Mutations in a helical minibinder against adenosylcobinamide kinase

A tryptophan on a surface loop marks the site addressed here on adenosylcobinamide kinase from Halalkalibacter oceani. The binder is a 64-residue protein of three helices. All structures and changes in binding described below are computed, and none is measured in the laboratory.

Target sequence: MICFMTGGVRSGKSRYAEQRAIELAQKKDCRLHYLATSAVYDGEMEQRVNFHQQQRQASGQNWHVWEQERNVDTLLAQIDKQDVVLLDCVTTLVSNELFYGWERGEERWRDADYQRKVVAKLTALFTQLAADYQAVIVSNEVTSDLPVADEGTFVYQRILGQLHCELVALADEAIELECGVPCWKKGGRVC

Starting binder: SEALEKFKKKVKELLENFGEDIDDFYEELMELLEEFKEDPDASDAEKSRASHIILQAYLQVFNS

Backbone model:
């Protein structure tokens, strides 16, 4: 099953997603897995990632933390199918996959075959999470133009939008967070 | 290069000082990028990397 959550900057989506994952795990008495897809560009960006890890540890919950930027699907073999998976986040995961090799000056994202392979890999990941796991999947609502109006950014936006549509179609629950307030878009509880 | 490292430092400072105004942050990032693209010591490869660094910095504030 998939619970798909989106929100903007400071929407409270990370905390809401963690709470939802904890609820799912407690209901079935199963393990919690946090899949962190954040890219670390230097040691100080790493401090922000560590801050969120400290908050999770302070909650008193036993989270199994996986830090992997790409090929996150390969982690699923190590995770029991009854367990809860919190994937944080699709926005970063798509960027990591699409722009792989950018530090070496590679522009794989220009290749239409590579674009299709990225979409296929991530679609397969989401399909497997839907079929075999209890997944809480977090993404971001990027509501304005991205800061760089170049071809790579347009490809990224198109692929992200496509995958968001696929996630809504696959999801049992789709929630948009605004200022910490959930708005159920699919599978919703009547508020 | 020295120009790229100075650029990275400026982006890092902007991230550390991010408040809540995403539009202001966007404008400041664009200013840094345009300044770097006009730097005579920055190669075309470094300008492409700078664009990606800006994109990643923008996306990162959504994770907090």
């Amino acid at each position: 099953m998939i619970c798909f959550m989106t929100g903007g900057v400071r929407s409270g989506k990370s905390r809401y997603a963690e709470q939802r994952a904890i609820e799912l795990a407690q209901k079935k008495d199963c393990r919690l897995h946090y899949l962190a897809t954040s890219a670390v560009y230097d040691g100080e960006m790493e401090q922000r990632v560590n801050f969120h890890q400290q908050q999770r540890q302070a909650s008193g919950q036993n989270w199994h933390v996986w830090e992997q930027e790409r090929n996150v699907d390969t982690l699923l073999a190590q995770i029991d199918k009854q367990d809860v998976v919190l994937l944080d986040c699709v926005t970063t995961l798509v960027s990591n996959e699409l722009f792989y090799g950018w530090e070496r000056g590679e522009e794989r994202w220009r290749d239409a075959d590579y674009q299709r392979k990225v979409v296929a890999k991530l679609t397969a990941l989401f399909t497997q999470l839907a079929a075999d796991y209890q997944a809480v999947i977090v993404s971001n609502e990027v509501t304005s133009d991205l800061p760089v109006a170049d071809e790579g950014t347009f490809v990224y936006q198109r692929i992200l939008g496509q995958l968001h549509c696929e996630l809504v179609a696959l999801a049992d629950e789709a929630i948009e967070l605004e200022c910490g307030v959930p708005c159920w878009k699919k599978g919703g509880r009547v508020c | 290069s020295e120009a790229l490292e100075k650029f990275k430092k400026k982006v890092k400072e902007l991230l550390e000082n991010f408040g809540e105004d995403i539009d202001d942050f966007y404008e400041e990032l664009m200013e840094l990028l345009e300044e770097f693209k006009e730097d005579p010591d920055a190669s075309d490869a470094e300008k492409s990397r700078a664009s990606h660094i800006i994109l990643q910095a923008y996306l990162q504030v959504f994770n907090s």

At the start, binder helix 3 runs across the site, from target W102 and F99, past the L146–V148 loop, to the glycine-rich loop around V9. Helix 2 meets target P147. Each trial mutates the incumbent, meaning the best design so far, and is compared with it.

Trial 1. The binder bearing M30V, H52F and I53T is predicted to perform like the incumbent, which is retained. On helix 2, V30 keeps the methionine's contact with target P147. On helix 3, F52 gives up the histidine's hydrogen bond to target W102 but lies against target F99, W102 and W109, while the smaller T53 only grazes W102. Helix 1 loses its contacts with target E44 and M45. Gains and losses may cancel.

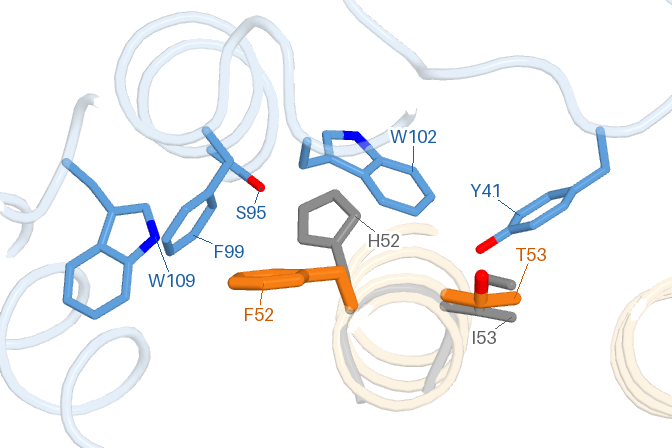
H52F and I53T near target Y41, F99, W102 and W109, with old side chains in gray, new ones in orange and target residues in blue. Here and below, any dashes link polar atoms that lie close in one sampled model; the text counts only contacts that most of the models share.

Trial 2. Following Y26V and R49M, the target is predicted to be bound better, and both mutations are carried forward. On helix 2, V26 keeps the tyrosine's contact with target P147, and binder L29 now joins it. On helix 3, R49 lay against target W102, whereas M49 only brushes E103. Helix 1 again loses target E44 and M45. The smaller valine may let helix 2 settle around the proline, but neither mutation is tested alone.

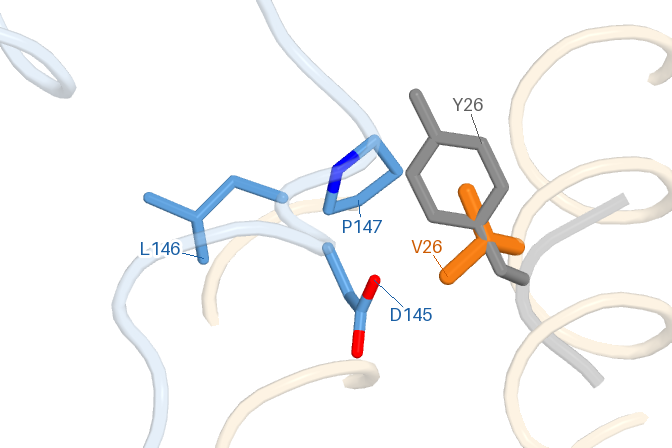
Y26V beside target D145, L146 and P147.

Trial 3. The modelled interface after F18H, L33Y and L59M is less stable, and the mutations are dropped. In the incumbent, loop residue F18 rests on target V9, L33 of helix 2 skims target V148, and L59 of helix 3 meets target Y156. The variant cannot be placed reliably, so its contacts are unknown. A polar histidine may suit the valine poorly, although any of the mutations could be responsible.

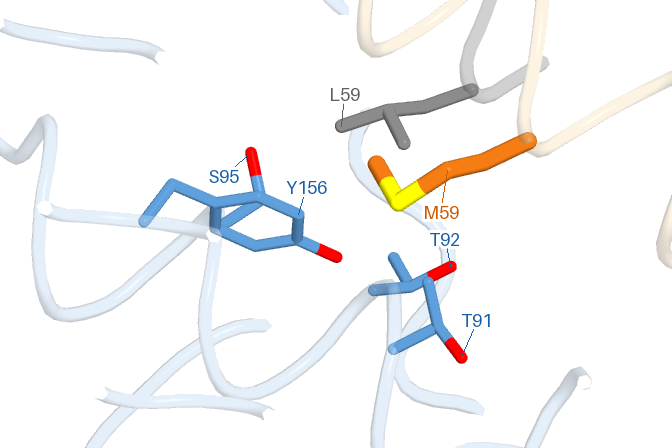
L59M among target T91, T92, S95 and Y156.

Trial 4. I22R with Y58P is predicted to disfavor complex formation strongly, and the pair is discarded. In the incumbent, I22 of helix 2 makes no consistent contact, while Y58 of helix 3 covers target D145, L146 and P147. No trustworthy pose emerges for the variant. Proline removes the aromatic ring and tends to break helices, making it the likelier cause, though the arginine may contribute.

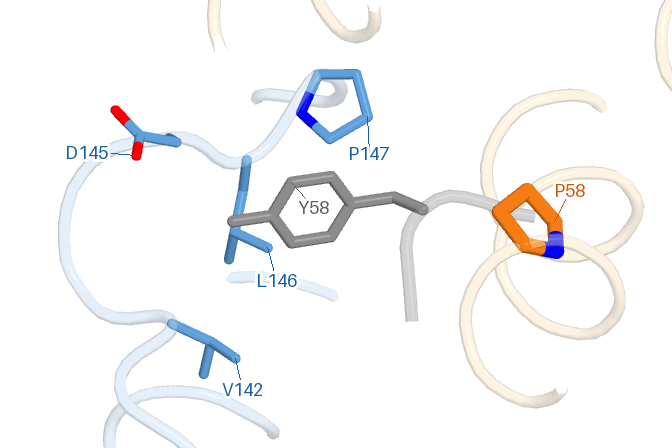
Y58P near target V142, D145, L146 and P147, with the variant laid onto the earlier design's pose.

Trial 5. E16I with F62A is probably indistinguishable from the incumbent in predicted binding and is not kept. On helix 1, I16 touches target E44 as the glutamate did. Near the end of helix 3, F62 lay against target G8, V9, N140 and V142, whereas alanine makes only glancing contacts. Binder L29 also leaves target P147. The ring appears to contribute little, unless I16 compensates for its loss.

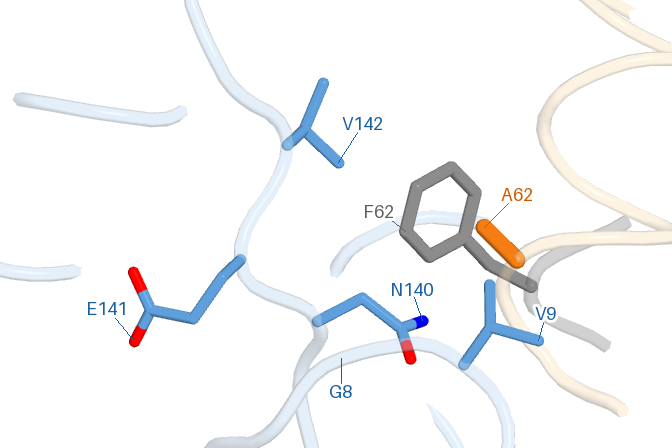
F62A beside target G8, V9, N140 and V142.

Trial 6. The binder with F62L is expected to bind more avidly and becomes the incumbent. Leucine gives up the ring's contacts with target G8 and V9, keeps N140 and V142, and hydrogen-bonds to target K13 through its backbone. Binder V61 now reaches target V9, and binder N63 meets target C89 and moves its hydrogen bond from T92 to N140. A medium-sized side chain may fill this space while letting the helix end seat better.

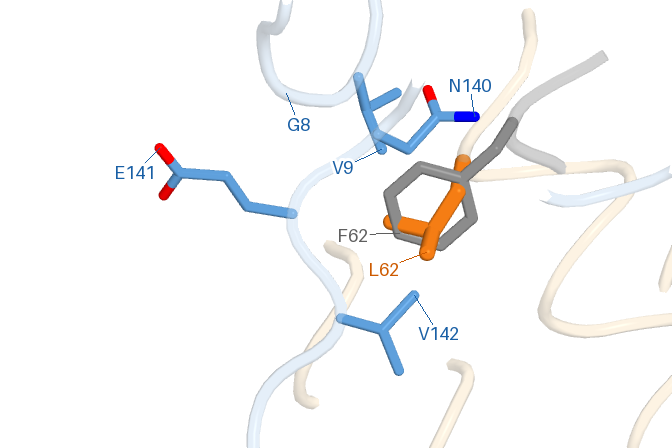
F62L beside target G8, V9, N140 and V142.

Trial 7. The binder bearing S51T, I54K and L55I, all on helix 3, is predicted to underperform the incumbent and is set aside. T51 touches target D150 and G152 but loses the serine's hydrogen bond to D150. K54 trades nonpolar contact with target P147 and V148 for a salt bridge to D150 and a hydrogen bond to T153. I55 keeps target F99 and adds Y156. Binder L29 and Y58 lose target P147, and binder L59 loses target Y156. The new polar bonds may not repay the uncovering of the proline.

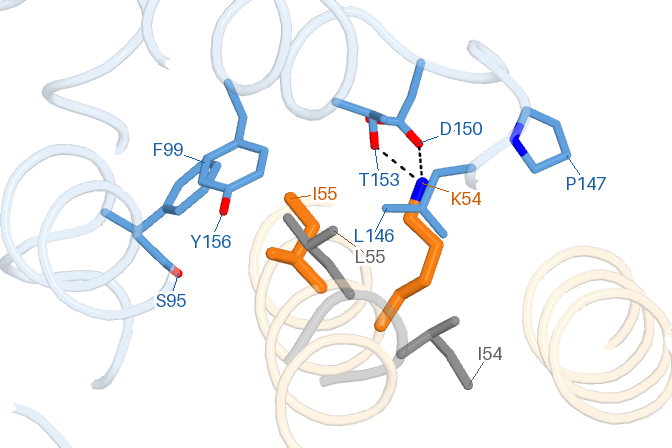
I54K and L55I among target F99, P147, D150, T153 and Y156.

Trial 8. Following H52M and S64Q, predicted binding improves, and both mutations are adopted. M52 stays against target F99 and W102 without the histidine's hydrogen bond, and binder M49 and Q56 also meet W102. At the C-terminus, Q64 keeps the serine's backbone pairing with target R10. It also gains a further hydrogen bond to R10, a backbone bond to target K13 and contact with target R48. Either flexible packing against the aromatic rings or better terminal anchoring could account for the gain.

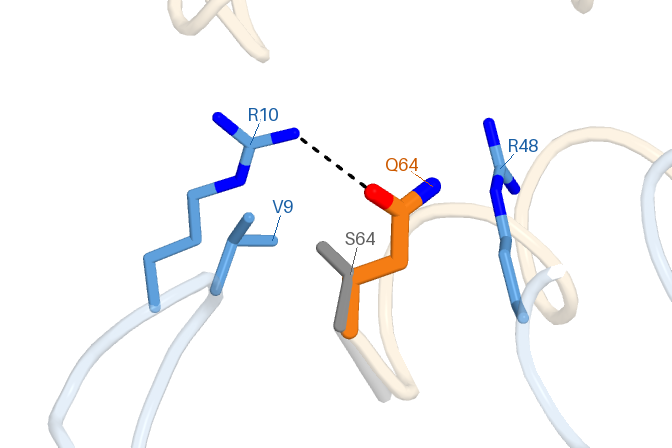
S64Q near target V9, R10 and R48.

Trial 9. The modelled interface after E20D, S51R and N63S is about as stable as before, so the incumbent stands. Loop residue D20 makes firmer contact with target R10 than the glutamate did, and R51 rests on target V148, which the serine only skimmed. S63 loses the asparagine's hold on target C89 and N140, although the backbone of binder L62 now bonds to N140. Binder Q64 loses its backbone pairing with target R10. These exchanges seem to balance.

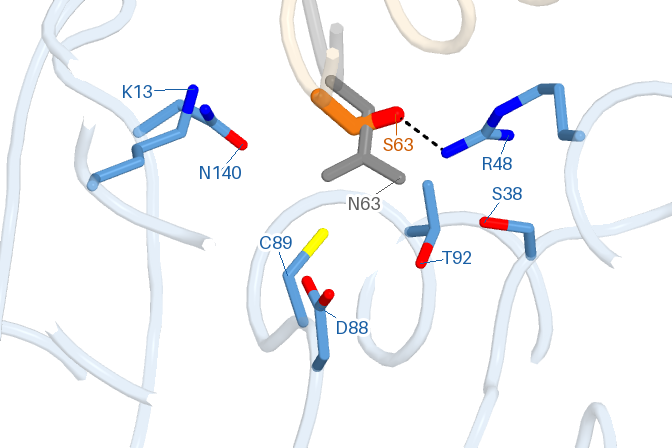
N63S among target K13, D88, C89, T92 and N140.

Trial 10. Q56R is predicted to leave complex formation unaffected and is not retained here. In the middle of helix 3, arginine keeps the glutamine's hydrogen bond to target S95 and its contact with W102, and adds a bond to N96. Binder Q64 loses a hydrogen bond to target R10. Either long polar side chain appears to suit this spot.

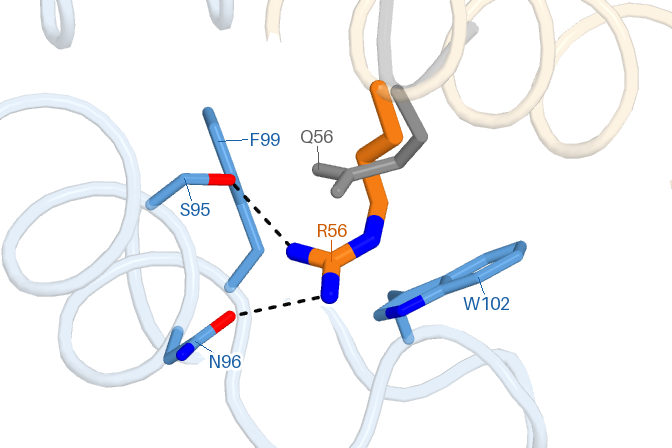
Q56R near target S95, N96, F99 and W102.

Trial 11. V61R with L62W gives far looser predicted binding than the incumbent, and both are rejected. R61, like the valine, scarcely reaches target V9. W62 keeps target N140 and V142 and extends to G8 and V9. However, binder F18 and I22 lose target V9, and the backbone of binder G19 loses its bond to target R10. The bulky indole may displace the loop after binder helix 1, or the arginine may be unwelcome near the positively charged target R10.

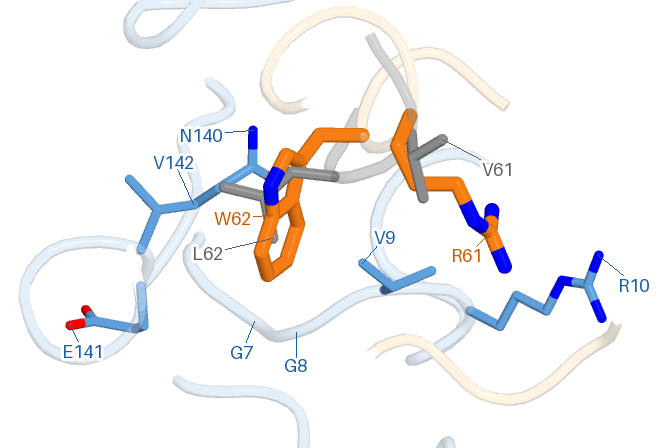
V61R and L62W near target G8, V9, R10, N140 and V142.

Trial 12. The binder with Q60F is expected to bind as avidly as the incumbent, which remains in place. On helix 3, the glutamine touched target M45, whereas the phenylalanine finds no lasting partner. Binder E20 gains contact with target R10 as binder Q64 loses a hydrogen bond to it. Position 60 seems peripheral.

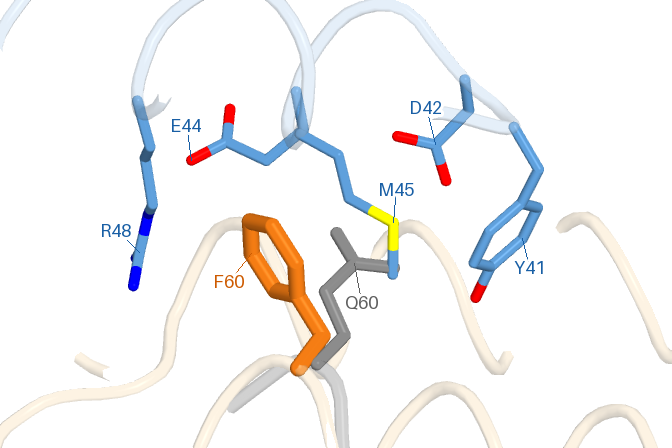
Q60F near target Y41, E44, M45 and R48.

Trial 13. The binder bearing L55F, Q56R and N63S is predicted to outperform the incumbent and replaces it. L55 met only target F99, while F55 also reaches L146, T153 and Y156. R56 bonds to target N96 and to both the side chain and backbone of S95. S63 relinquishes target C89 and N140, but the backbone of binder L62 bonds to N140, and binder L59 gains target T91 and V142. Q56R was neutral alone and N63S was part of a neutral set. The ring's fuller fit in a largely nonpolar pocket is thus a plausible cause, though L55F is not isolated.

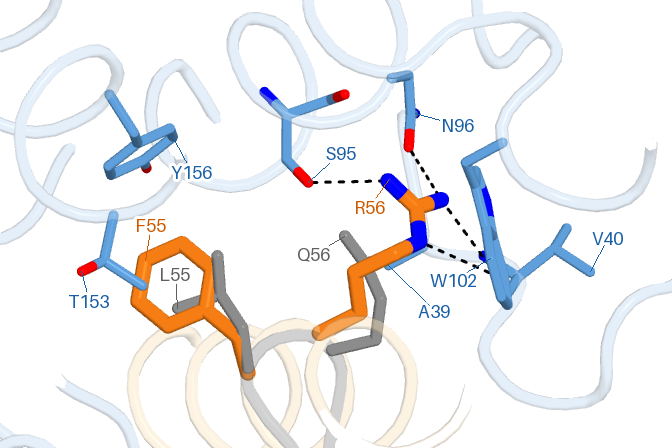
L55F and Q56R near target S95, N96, W102, T153 and Y156.

Trial 14. Following K12R, the target is predicted to be bound as well as by the incumbent, and the lysine stays. This helix 1 position touches target Y41 in both designs. Arginine adds a salt bridge to target D42, and binder R56 also reaches target Y41. A salt bridge at the rim may gain little over solvation by water.

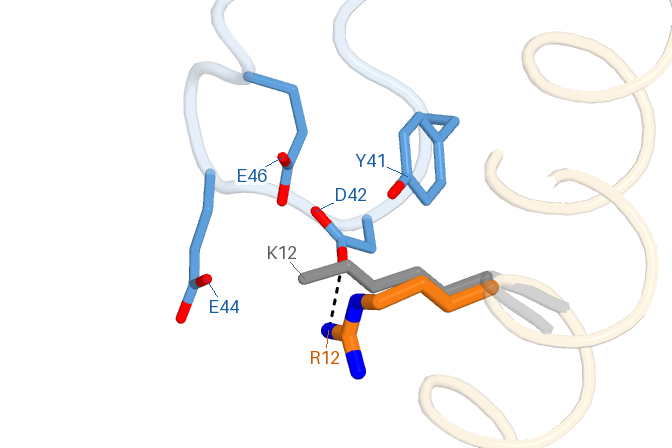
K12R near target Y41, D42, E44 and E46.

Trial 15. The modelled interface after L15I and D44K is about as stable as before, and neither is kept. On helix 1, I15 reaches target Y41 where the leucine had no consistent partner, and binder I53 meets the same tyrosine. Binder position 44, on helix 3, stays clear of the target with either charge. Additional contact with target Y41 appears to be worth little.

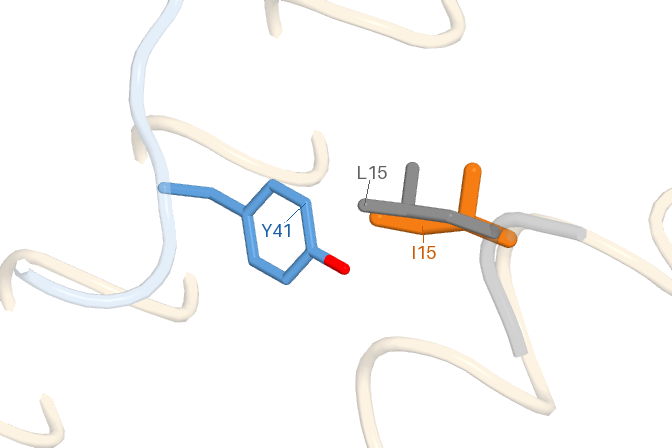
L15I beside target Y41.

Trial 16. L15I with Q60F is predicted to leave complex formation unaffected, so the incumbent is unchanged. Neither L15 nor Q60 engages the target consistently in the incumbent. Here I15 also lacks a partner, while F60 lies against target R48. Both mutations made different contacts in earlier trials, which suggests that this edge of the interface is loosely defined.

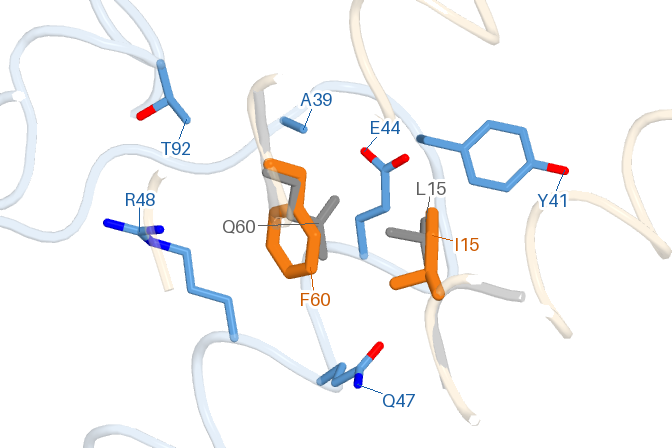
L15I and Q60F near target Y41, E44, Q47 and R48.

Trial 17. F55Y is predicted to bind far more loosely than the incumbent and is discarded. Tyrosine keeps target L146, T153 and Y156 but loses F99. Binder V26 and L29 also lose target P147, and the side chain of binder L62 loses target N140. The only chemical difference is a hydroxyl, which may be too polar or too long for the pocket and may shift the binder as a whole.

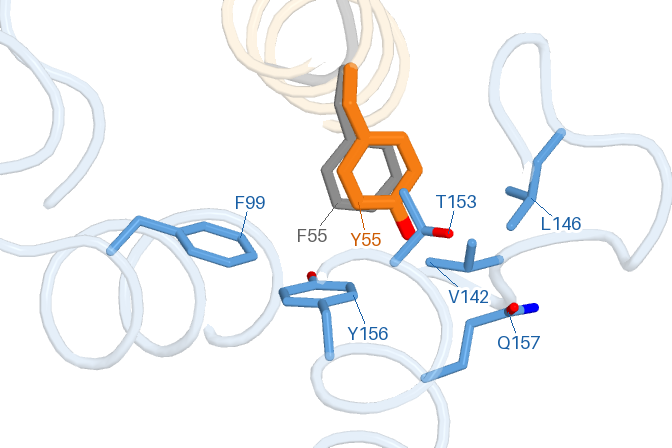
F55Y among target F99, V142, L146, T153 and Y156.

The best design overall comes from trial 13 and carries Y26V, R49M, H52M, L55F, Q56R, F62L, N63S and S64Q. Its interface is modelled with confidence, and its predicted binding is far better than that of the starting binder.

Final binder: SEALEKFKKKVKELLENFGEDIDDFVEELMELLEEFKEDPDASDAEKSMASMIIFRAYLQVLSQ

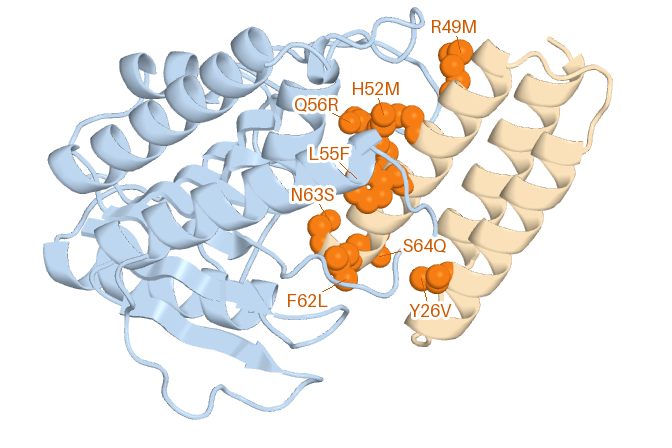
The final complex, with the target in pale blue, the binder in pale orange and side chains that differ from the start as orange spheres.

The predictions favor a binder whose third helix presents a mainly nonpolar face to this target. Position 55 suits phenylalanine, set among target F99, L146, T153 and Y156, with L59 alongside against target T91, V142 and Y156. Position 62 suits leucine against target N140 and V142. Binder I54 and Y58, supported by V26, L29 and M30, cover the loop around target P147, while M52 and I53 rest on target W102. Binder F18, I22 and V61 cover target V9. Polar contacts complete the interface: glutamine or arginine at 56 bonds to target S95, and the backbones of binder G19, L62 and Q64 engage target R10 and K13.

The clearest change to avoid is a hydroxyl on the ring at 55. The predictions also disfavor the combinations containing proline at 58, lysine at 54, tryptophan at 62 with arginine at 61, or histidine at 18 with tyrosine at 33 and methionine at 59, although individual effects remain unresolved. Extra contacts at the rim, through binder positions 12, 15 and 60, bring no predicted benefit.